User: Which surface of the Agenet domain-containing protein from Mesangiospermae does this nanobody cover?

Target: MVFRRGDQVEVSSKEDGFAGSYFPATVVSELTKEEYIVQYMTLLKEDKSGPLREIVAPDEIRPVPPEIPATGFNLRDRVDAFANDGWWVGKITGKIGAKYFVRFQSTGDEGAYSLSDLRVHQEYVNGKWVPS

Starting binder: QVQLQESGGGLVQAGGSLRLSCAASGSISGFDFLDWDRQAPGKQRELVATITNRGYTDYADSVKGRFTISRDNAKNTVYLQMNSLKPEDTAVYYCNANRSRRLRYTEVYWGQGTQVTVSS

This is the structural model for those sequences.
């Protein structure tokens, strides 16, 4: 078992439109060797009655990535942008003033983000963070 | 759409027991979380007990060791056995069922509630 009650984690989805997204959550419990209950830090139930909870498989959960300081990004850098209560992978397509334009892998949409809403994209593979 | 109906509430003396039932109009086996919540007058609704489709149970600290949640999928019914009742347990008790459709989407269904009154 990789995670324990109280661990801060990120949760992914394989559904269309969510590829490359990660949502912050806390582990509520281990269920079996392979599954976890998580409670989201940002997402709420549709009726807003409380935080969203999910049962997730091992390939849908990862630790929070280590912080990598960045003073800026270059064209085509892979980044995660924080939007819609989660992190979404994309590529830098330009910069105007203090805003970076990011084209999202999952939707093909483009948006503008400040440096504080961006982080270096990282991959979590076989229990290790690898460069992207 | 699933409808939920609670029953089994009533007036009971402190130290007594009650068993609440929540009958569903359809299958409960597909819901990730089946919960009992309660709301006392002038207070916010609070989660009391939860049971998952994997059999995991958890409870609010105020009821641990006294309350037991269980389910019967064949009868589409969720239960809350309440023992060693205290006046502080007086509330309307609600059953609710949650089905997650990944991240941004959850189906949540609520019953209408059943009153539990614990007299000293």
């Amino acid at each position: 078992m990789v995670f324990r009650r109280g661990d801060q984690v990120e949760v992914s989805s394989k559904e269309d439109g969510f590829a490359g997204s990660y949502f912050p959550a806390t582990v509520v419990s281990e269920l079996t060797k392979e599954e976890y209950i998580v409670q989201y830090m940002t997402l709420l139930k549709e009726d807003k009655s409380g935080p969203l909870r999910e049962i997730v498989a091992p390939d849908e959960i990862r630790p929070v990535p280590p912080e990598i300081p960045a003073t800026g990004f270059n064209l085509r850098d892979r980044v995660d942008a924080f939007a819609n209560d989660g992190w979404w992978v994309g590529k830098i397509t330009g910069k105007i003033g203090a805003k970076y334009f990011v084209r999202f892998q999952s939707t093909g949409d483009e948006g503008a983000y400040s440096l504080s809403d961006l982080r270096v994209h990282q991959e979590y593979v076989n229990g290790k963070w690898v460069p992207s | 759409q699933v409808q939920l109906q609670e029953s089994g509430g009533g007036l009971v003396q402190a130290g007594g027991s009650l068993r609440l039932s929540c009958a569903a109009s359809g299958s409960i086996s597909g819901f990730d979380f089946l919960d009992w919540d309660r709301q006392a007058p002038g207070k916010q609704r609070e989660l009391v007990a939860t049971i998952t489709n994997r059999g995991y149970t958890d409870y609010a600290d105020s009821v641990k060791g006294r309350f037991t949640i269980s389910r019967d999928n064949a009868k589409n019914t969720v239960y809350l056995q309440m023992n060693s009742l205290k006046p502080e347990d007086t509330a309307v008790y609600y059953c609710n069922a949650n089905r997650s459709r990944r991240l941004r989407y959850t189906e949540v269904y609520w019953g209408q509630g059943t009153q539990v009154t614990v007299s000293s």

Model: It covers strands and adjoining loops that mix hydrophobic and charged side chains. All structures and outcomes here are computed, not measured. Numbering is sequential along each chain, not an antibody scheme.

User: What does Asn98→Arg/Ser100→Asn/Leu103→Ile do in the binder's CDR3?

Model: Asn98 grazes target Lys45 and Arg53, Ser100 meets target Glu54, and Leu103 rests on a patch including target Phe18, Phe23 and Leu43. The variant is far inferior by the score to the start, which remains our reference. It has no reliable pose, and no single mutation can be blamed.

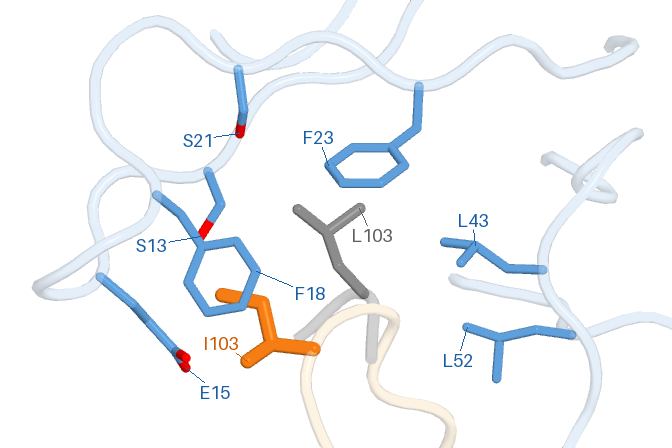
Leu103→Ile is overlaid on the earlier pose, old side chain gray and new orange, with target residues including Phe18, Phe23 and Leu43 in blue. Here and below, any dashes link polar atoms that lie close in one sampled model; only those that persist from model to model count as bonds in the text.

User: And Asn98→Leu alone, beside target Lys45 and Arg53?

Model: By the score it is inferior, and its placement is uncertain. Leucine may be too bulky a hydrophobe for that charged spot.

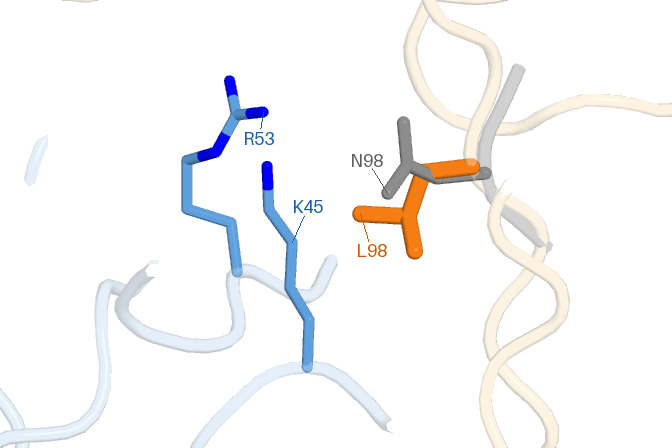
Asn98→Leu is shown with target Lys45 and Arg53.

User: What about Thr106→Ser in CDR3?

Model: Thr106 lies against target Lys45 and Leu52. Serine is superior by the score, giving a new reference. It keeps the Lys45 contact and forms a backbone-to-backbone hydrogen bond with target Glu46, perhaps because losing a methyl lets the chains approach.

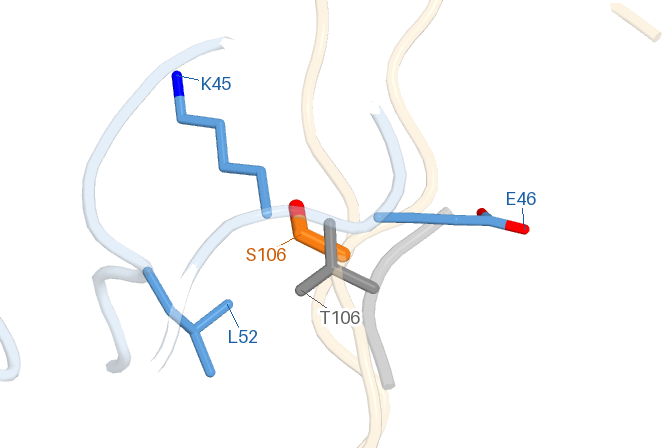
Thr106→Ser is shown with target Lys45, Glu46 and Leu52.

User: How does Asn98→Val/Arg101→Val/Arg102→Ser fare?

Model: In the reference's CDR3, Asn98 hydrogen-bonds to target Lys45, Arg101 skims target Glu54, and Arg102 engages target Glu15, Glu54, Ile55 and Glu60. This variant is far inferior by the score and lacks a dependable pose. Removing two positive charges near acidic residues may contribute.

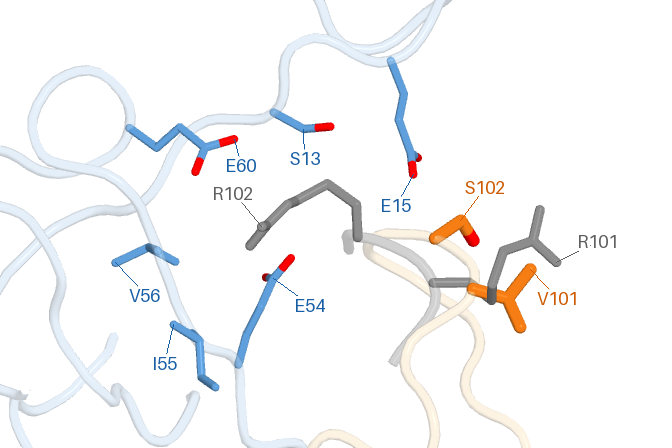
Arg101→Val/Arg102→Ser appears with target Glu15, Glu54 and Glu60.

User: And Val108→Ala, where CDR3 leans on target Lys45 and Asp47?

Model: That is inferior by the score. Alanine hardly reaches Asp47, and binder Ser100 loses target Glu54. Valine's bulk probably helps seat the loop.

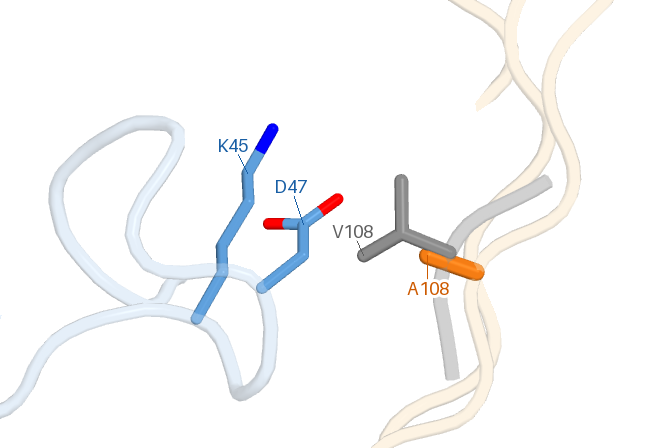
Val108→Ala appears with target Lys45 and Asp47.

User: What happens with Phe33→Arg/Ser106→Thr?

Model: Phe33 in CDR1 sits against target Ile37, Arg53 and Glu54, while Ser106 bonds to target Glu46. The pair is far inferior by the score, with no trustworthy pose. It undoes the serine gain, and the new arginine may repel target Arg53.

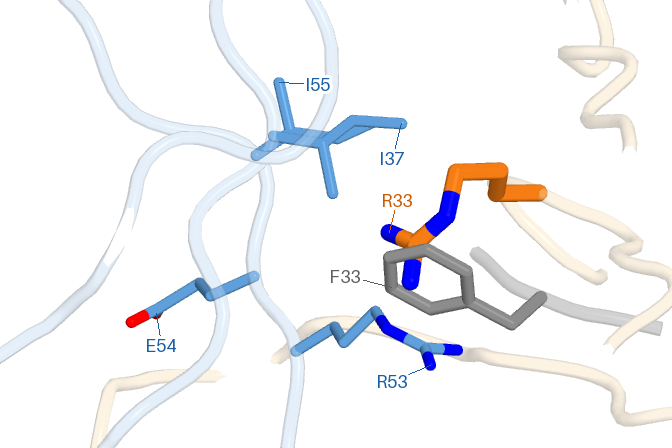
Phe33→Arg is drawn with target Ile37, Arg53 and Glu54.

User: And Ser106→Thr/Glu107→Asp?

Model: Ser106 touches target Lys45 and Glu46, while neighboring Glu107 only brushes the latter. The result is inferior by the score. Both new residues merely graze Glu46, and other CDR3 contacts disappear. Restoring threonine may be explanation enough.

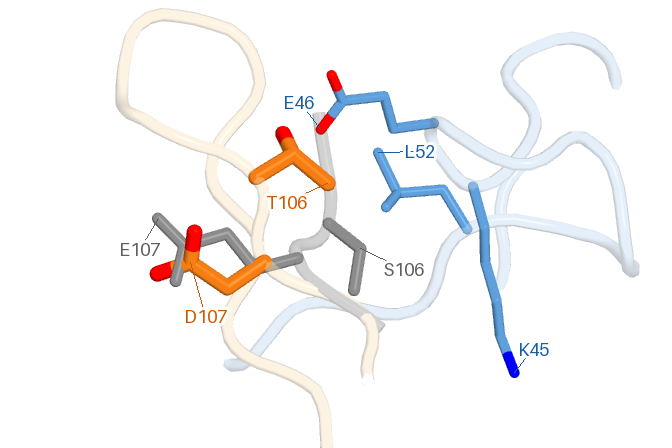
Ser106→Thr/Glu107→Asp is drawn with target Lys45, Glu46 and Leu52.

User: What about Thr50→Glu/Tyr56→Arg in CDR2?

Model: Thr50 hydrogen-bonds to target Arg53; Tyr56 bonds to target Arg5 and covers target Ser29, Leu31 and Ile37. By the score, the variant is far inferior. No reliable pose emerges, though an arginine near target Arg5 could be repelled.

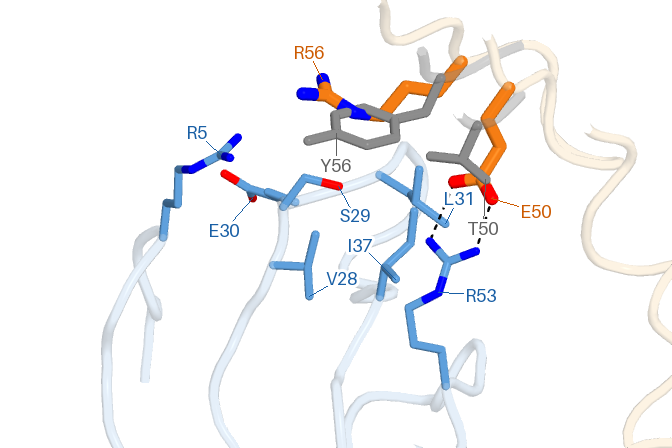
Thr50→Glu/Tyr56→Arg is shown with target Arg5, Leu31 and Arg53.

User: And Tyr56→Ile/Arg102→Asn/Ser106→His, whose old partners include target Arg5, Glu60 and Glu46, respectively?

Model: It is inferior by the score. Ile56 retains only target Leu31 and Asn102 only target Glu15, although His106 bonds to the backbone of target Glu46. Losses across both loops may outweigh the gains.

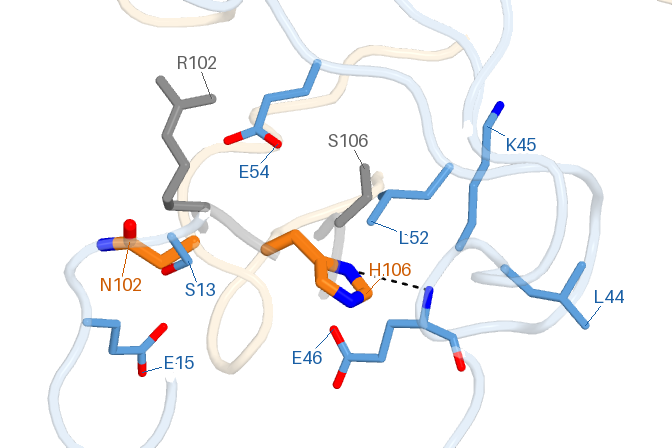
Arg102→Asn/Ser106→His is shown with target Glu15, Lys45 and Glu46.

User: What does Arg102→Asn do alone?

Model: Arg102 forms a salt bridge with target Glu60 and bonds to the backbone of target Ile55. The variant is about level by the score, so the reference stays. Asparagine loses both links but hydrogen-bonds to target Glu15 and keeps a backbone bond to target Glu54, which may compensate.

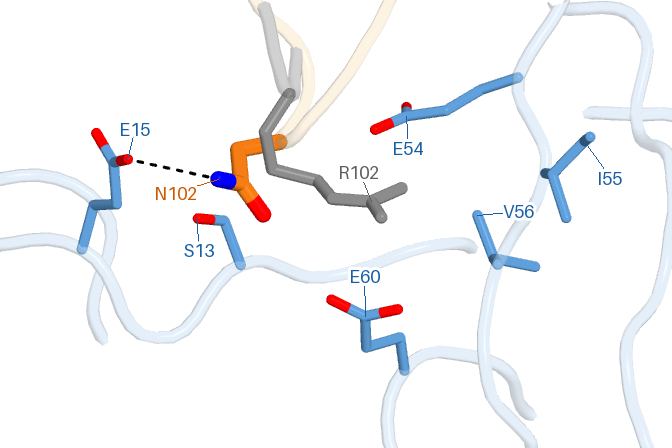
Arg102→Asn appears with target Glu15, Glu54 and Glu60.

User: How about Asp58→Val/Ser100→Val/Leu103→Gly?

Model: Asp58 in CDR2 pairs with target Arg5, Ser100 contacts target Arg53 and Glu54, and Leu103 covers the target's aromatic patch. This combination is superior by the score and becomes the reference. The pose shifts: Val58 grazes target Val28, Val100 meets Glu54, and the Gly103 backbone bonds to target Glu15. Binder Asp61 now pairs with Arg5, and binder Arg104 covers the patch. Glycine may make room for this rearrangement, but its effect is not isolated.

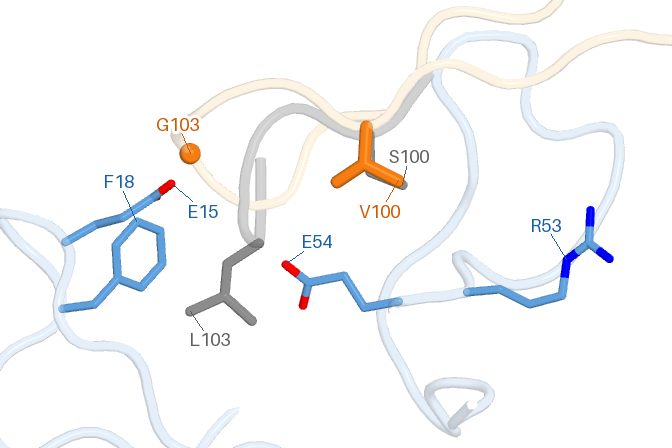
Ser100→Val/Leu103→Gly appears with target Glu15, Phe18 and Glu54, the old binder overlaid on the new pose.

User: What comes of Thr50→Asn/Arg104→Lys/Tyr105→Leu?

Model: Thr50 bonds to target Arg53 and Tyr105 to target Glu46. Arg104 binds target Tyr40, Glu54 and the backbone of target Val11 and Ser12. The variant is far inferior by the score. Lysine keeps the patch and salt bridge but loses those backbone bonds, while Asn50 and Leu105 scarcely touch the target. The lost hydrogen bonds plausibly add up.

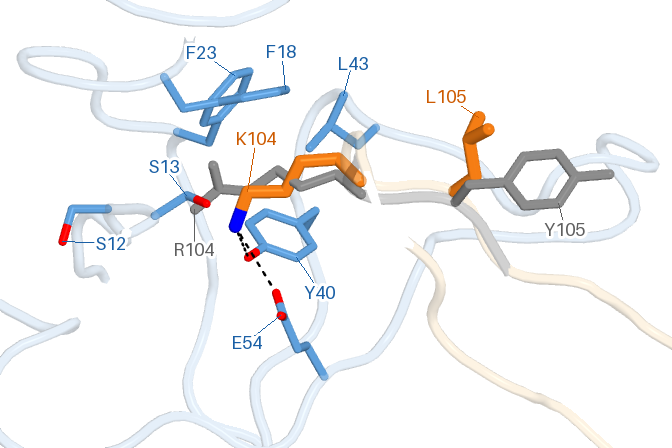
Arg104→Lys/Tyr105→Leu is drawn with target Phe18, Tyr40 and Glu54.

User: And binder Asn53→Tyr, where CDR2 just reaches target Ile55?

Model: The score is essentially unchanged, and the reference stays. Tyrosine settles against Ile55, but some CDR3 contacts vanish, possibly cancelling the gain.

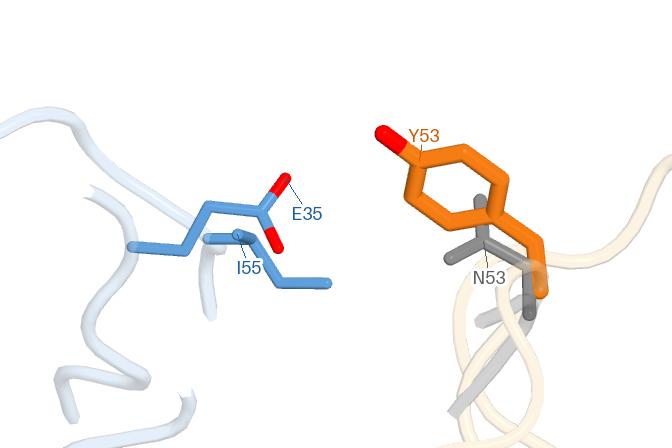
Asn53→Tyr is drawn with target Glu35 and Ile55.

User: What about Phe33→Gln/Val108→Arg?

Model: Phe33 covers target Ile37 and Arg53 through Ile55; Val108 meets target Lys45 and Asp47. By the score this is far inferior, with no dependable pose. Losing the ring or placing a positive charge beside Lys45 could be responsible.

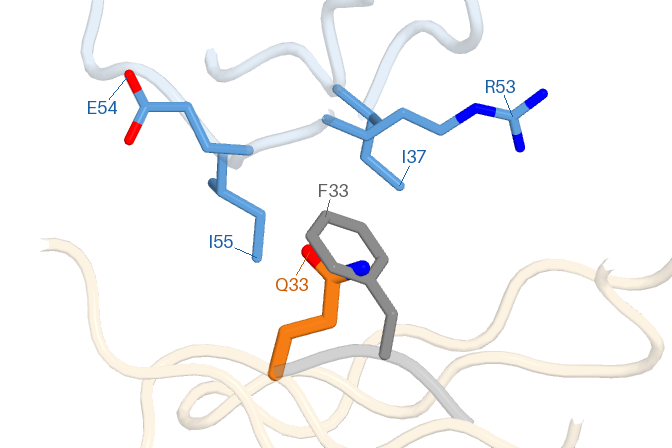
Phe33→Gln is shown with target Ile37, Arg53 and Ile55.

User: And Tyr105→Pro in CDR3?

Model: Tyr105 rests on target Glu46 and hydrogen-bonds to it. Proline proves far inferior by the score. It hardly contacts Glu46, and neighboring contacts rearrange, suggesting both a missing ring and a distorted loop.

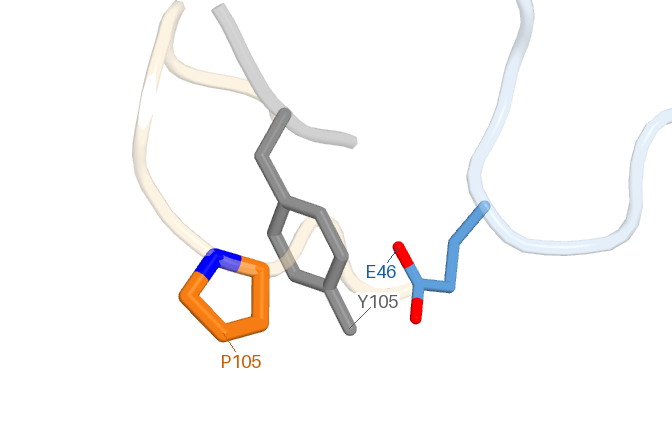
Tyr105→Pro is shown with target Glu46, the old binder overlaid on the new pose.

User: How does Tyr56→Gly/Asn98→Val fare?

Model: Tyr56 now touches target Leu31, and Asn98 bonds to target Lys45. Superior by the score, this variant becomes the reference. Both new residues make little contact, but binder Asn96 takes over Lys45, binder Thr52 gains target Ile37, and binder Arg54 presses against target Glu35. Binder Arg104 loses part of its patch. Trimming bulk may let neighbors settle, though neither mutation can be credited alone.

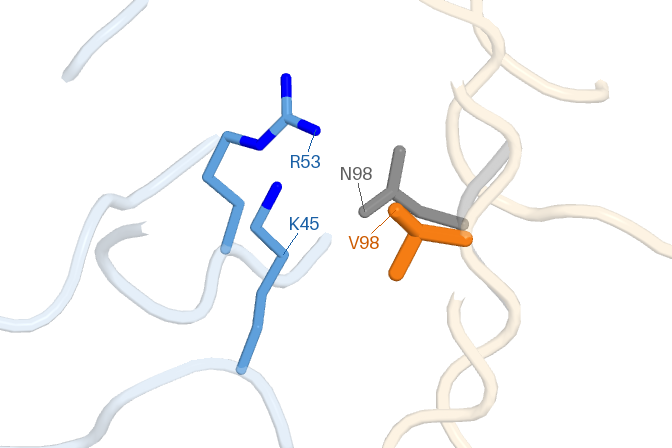
Asn98→Val appears with target Lys45 and Arg53.

User: And Arg102→Lys/Tyr105→Asp/Val108→Met?

Model: Arg102 now skims target Glu15, Tyr105 lies on target Glu46, and Val108 meets target Lys45 and Asp47. The variant is far inferior by the score. Lys102 and Met108 keep those partners, but Asp105 has no stable contact, possibly because Glu46 repels it.

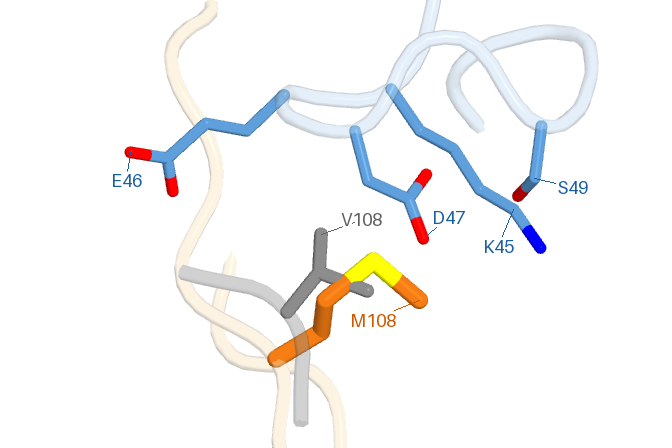
Val108→Met appears with target Lys45 and Asp47.

User: Which design is best overall, and what does this target want?

Model: The best carries Tyr56→Gly/Asp58→Val/Asn98→Val/Ser100→Val/Leu103→Gly/Thr106→Ser. It is far superior to the start by the score, with a confidently predicted interface.

Final binder: QVQLQESGGGLVQAGGSLRLSCAASGSISGFDFLDWDRQAPGKQRELVATITNRGGTVYADSVKGRFTISRDNAKNTVYLQMNSLKPEDTAVYYCNAVRVRRGRYSEVYWGQGTQVTVSS

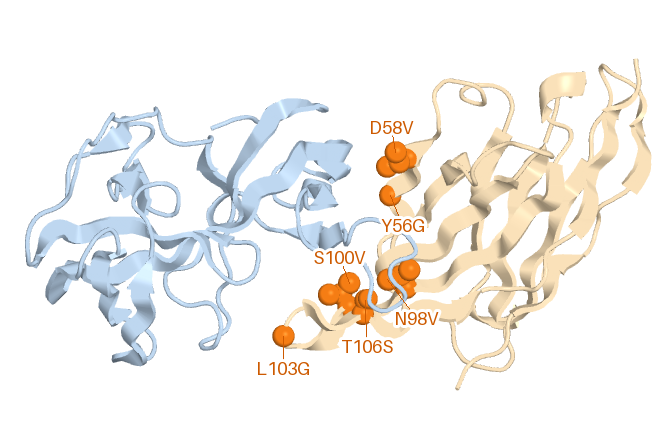
The final complex shows the target in pale blue, the binder in pale orange and side chains differing from the start as orange spheres.

On the target's strands, the predictions favor an aromatic binder Phe33 against target Ile37 and Ile55, surrounded by polar partners: binder Asp35 and Thr50 for target Arg53, binder Arg54 for target Glu35, and binder Asp61 for target Arg5.

In CDR3, they favor Arg104 reaching target Phe18, Tyr40 and Glu54, the Tyr105 ring and a small Ser106 at target Glu46, and valine's bulk at 108 against target Lys45 and Asp47. Glycines at binder 56 and 103 and valines at 58, 98 and 100 are supported only in combination.

They disfavor leucine at binder 98, proline at 105 and alanine at 108. Combined mutations also suggest, less firmly, avoiding loss of the Phe33 ring and new charges beside like charges on the target.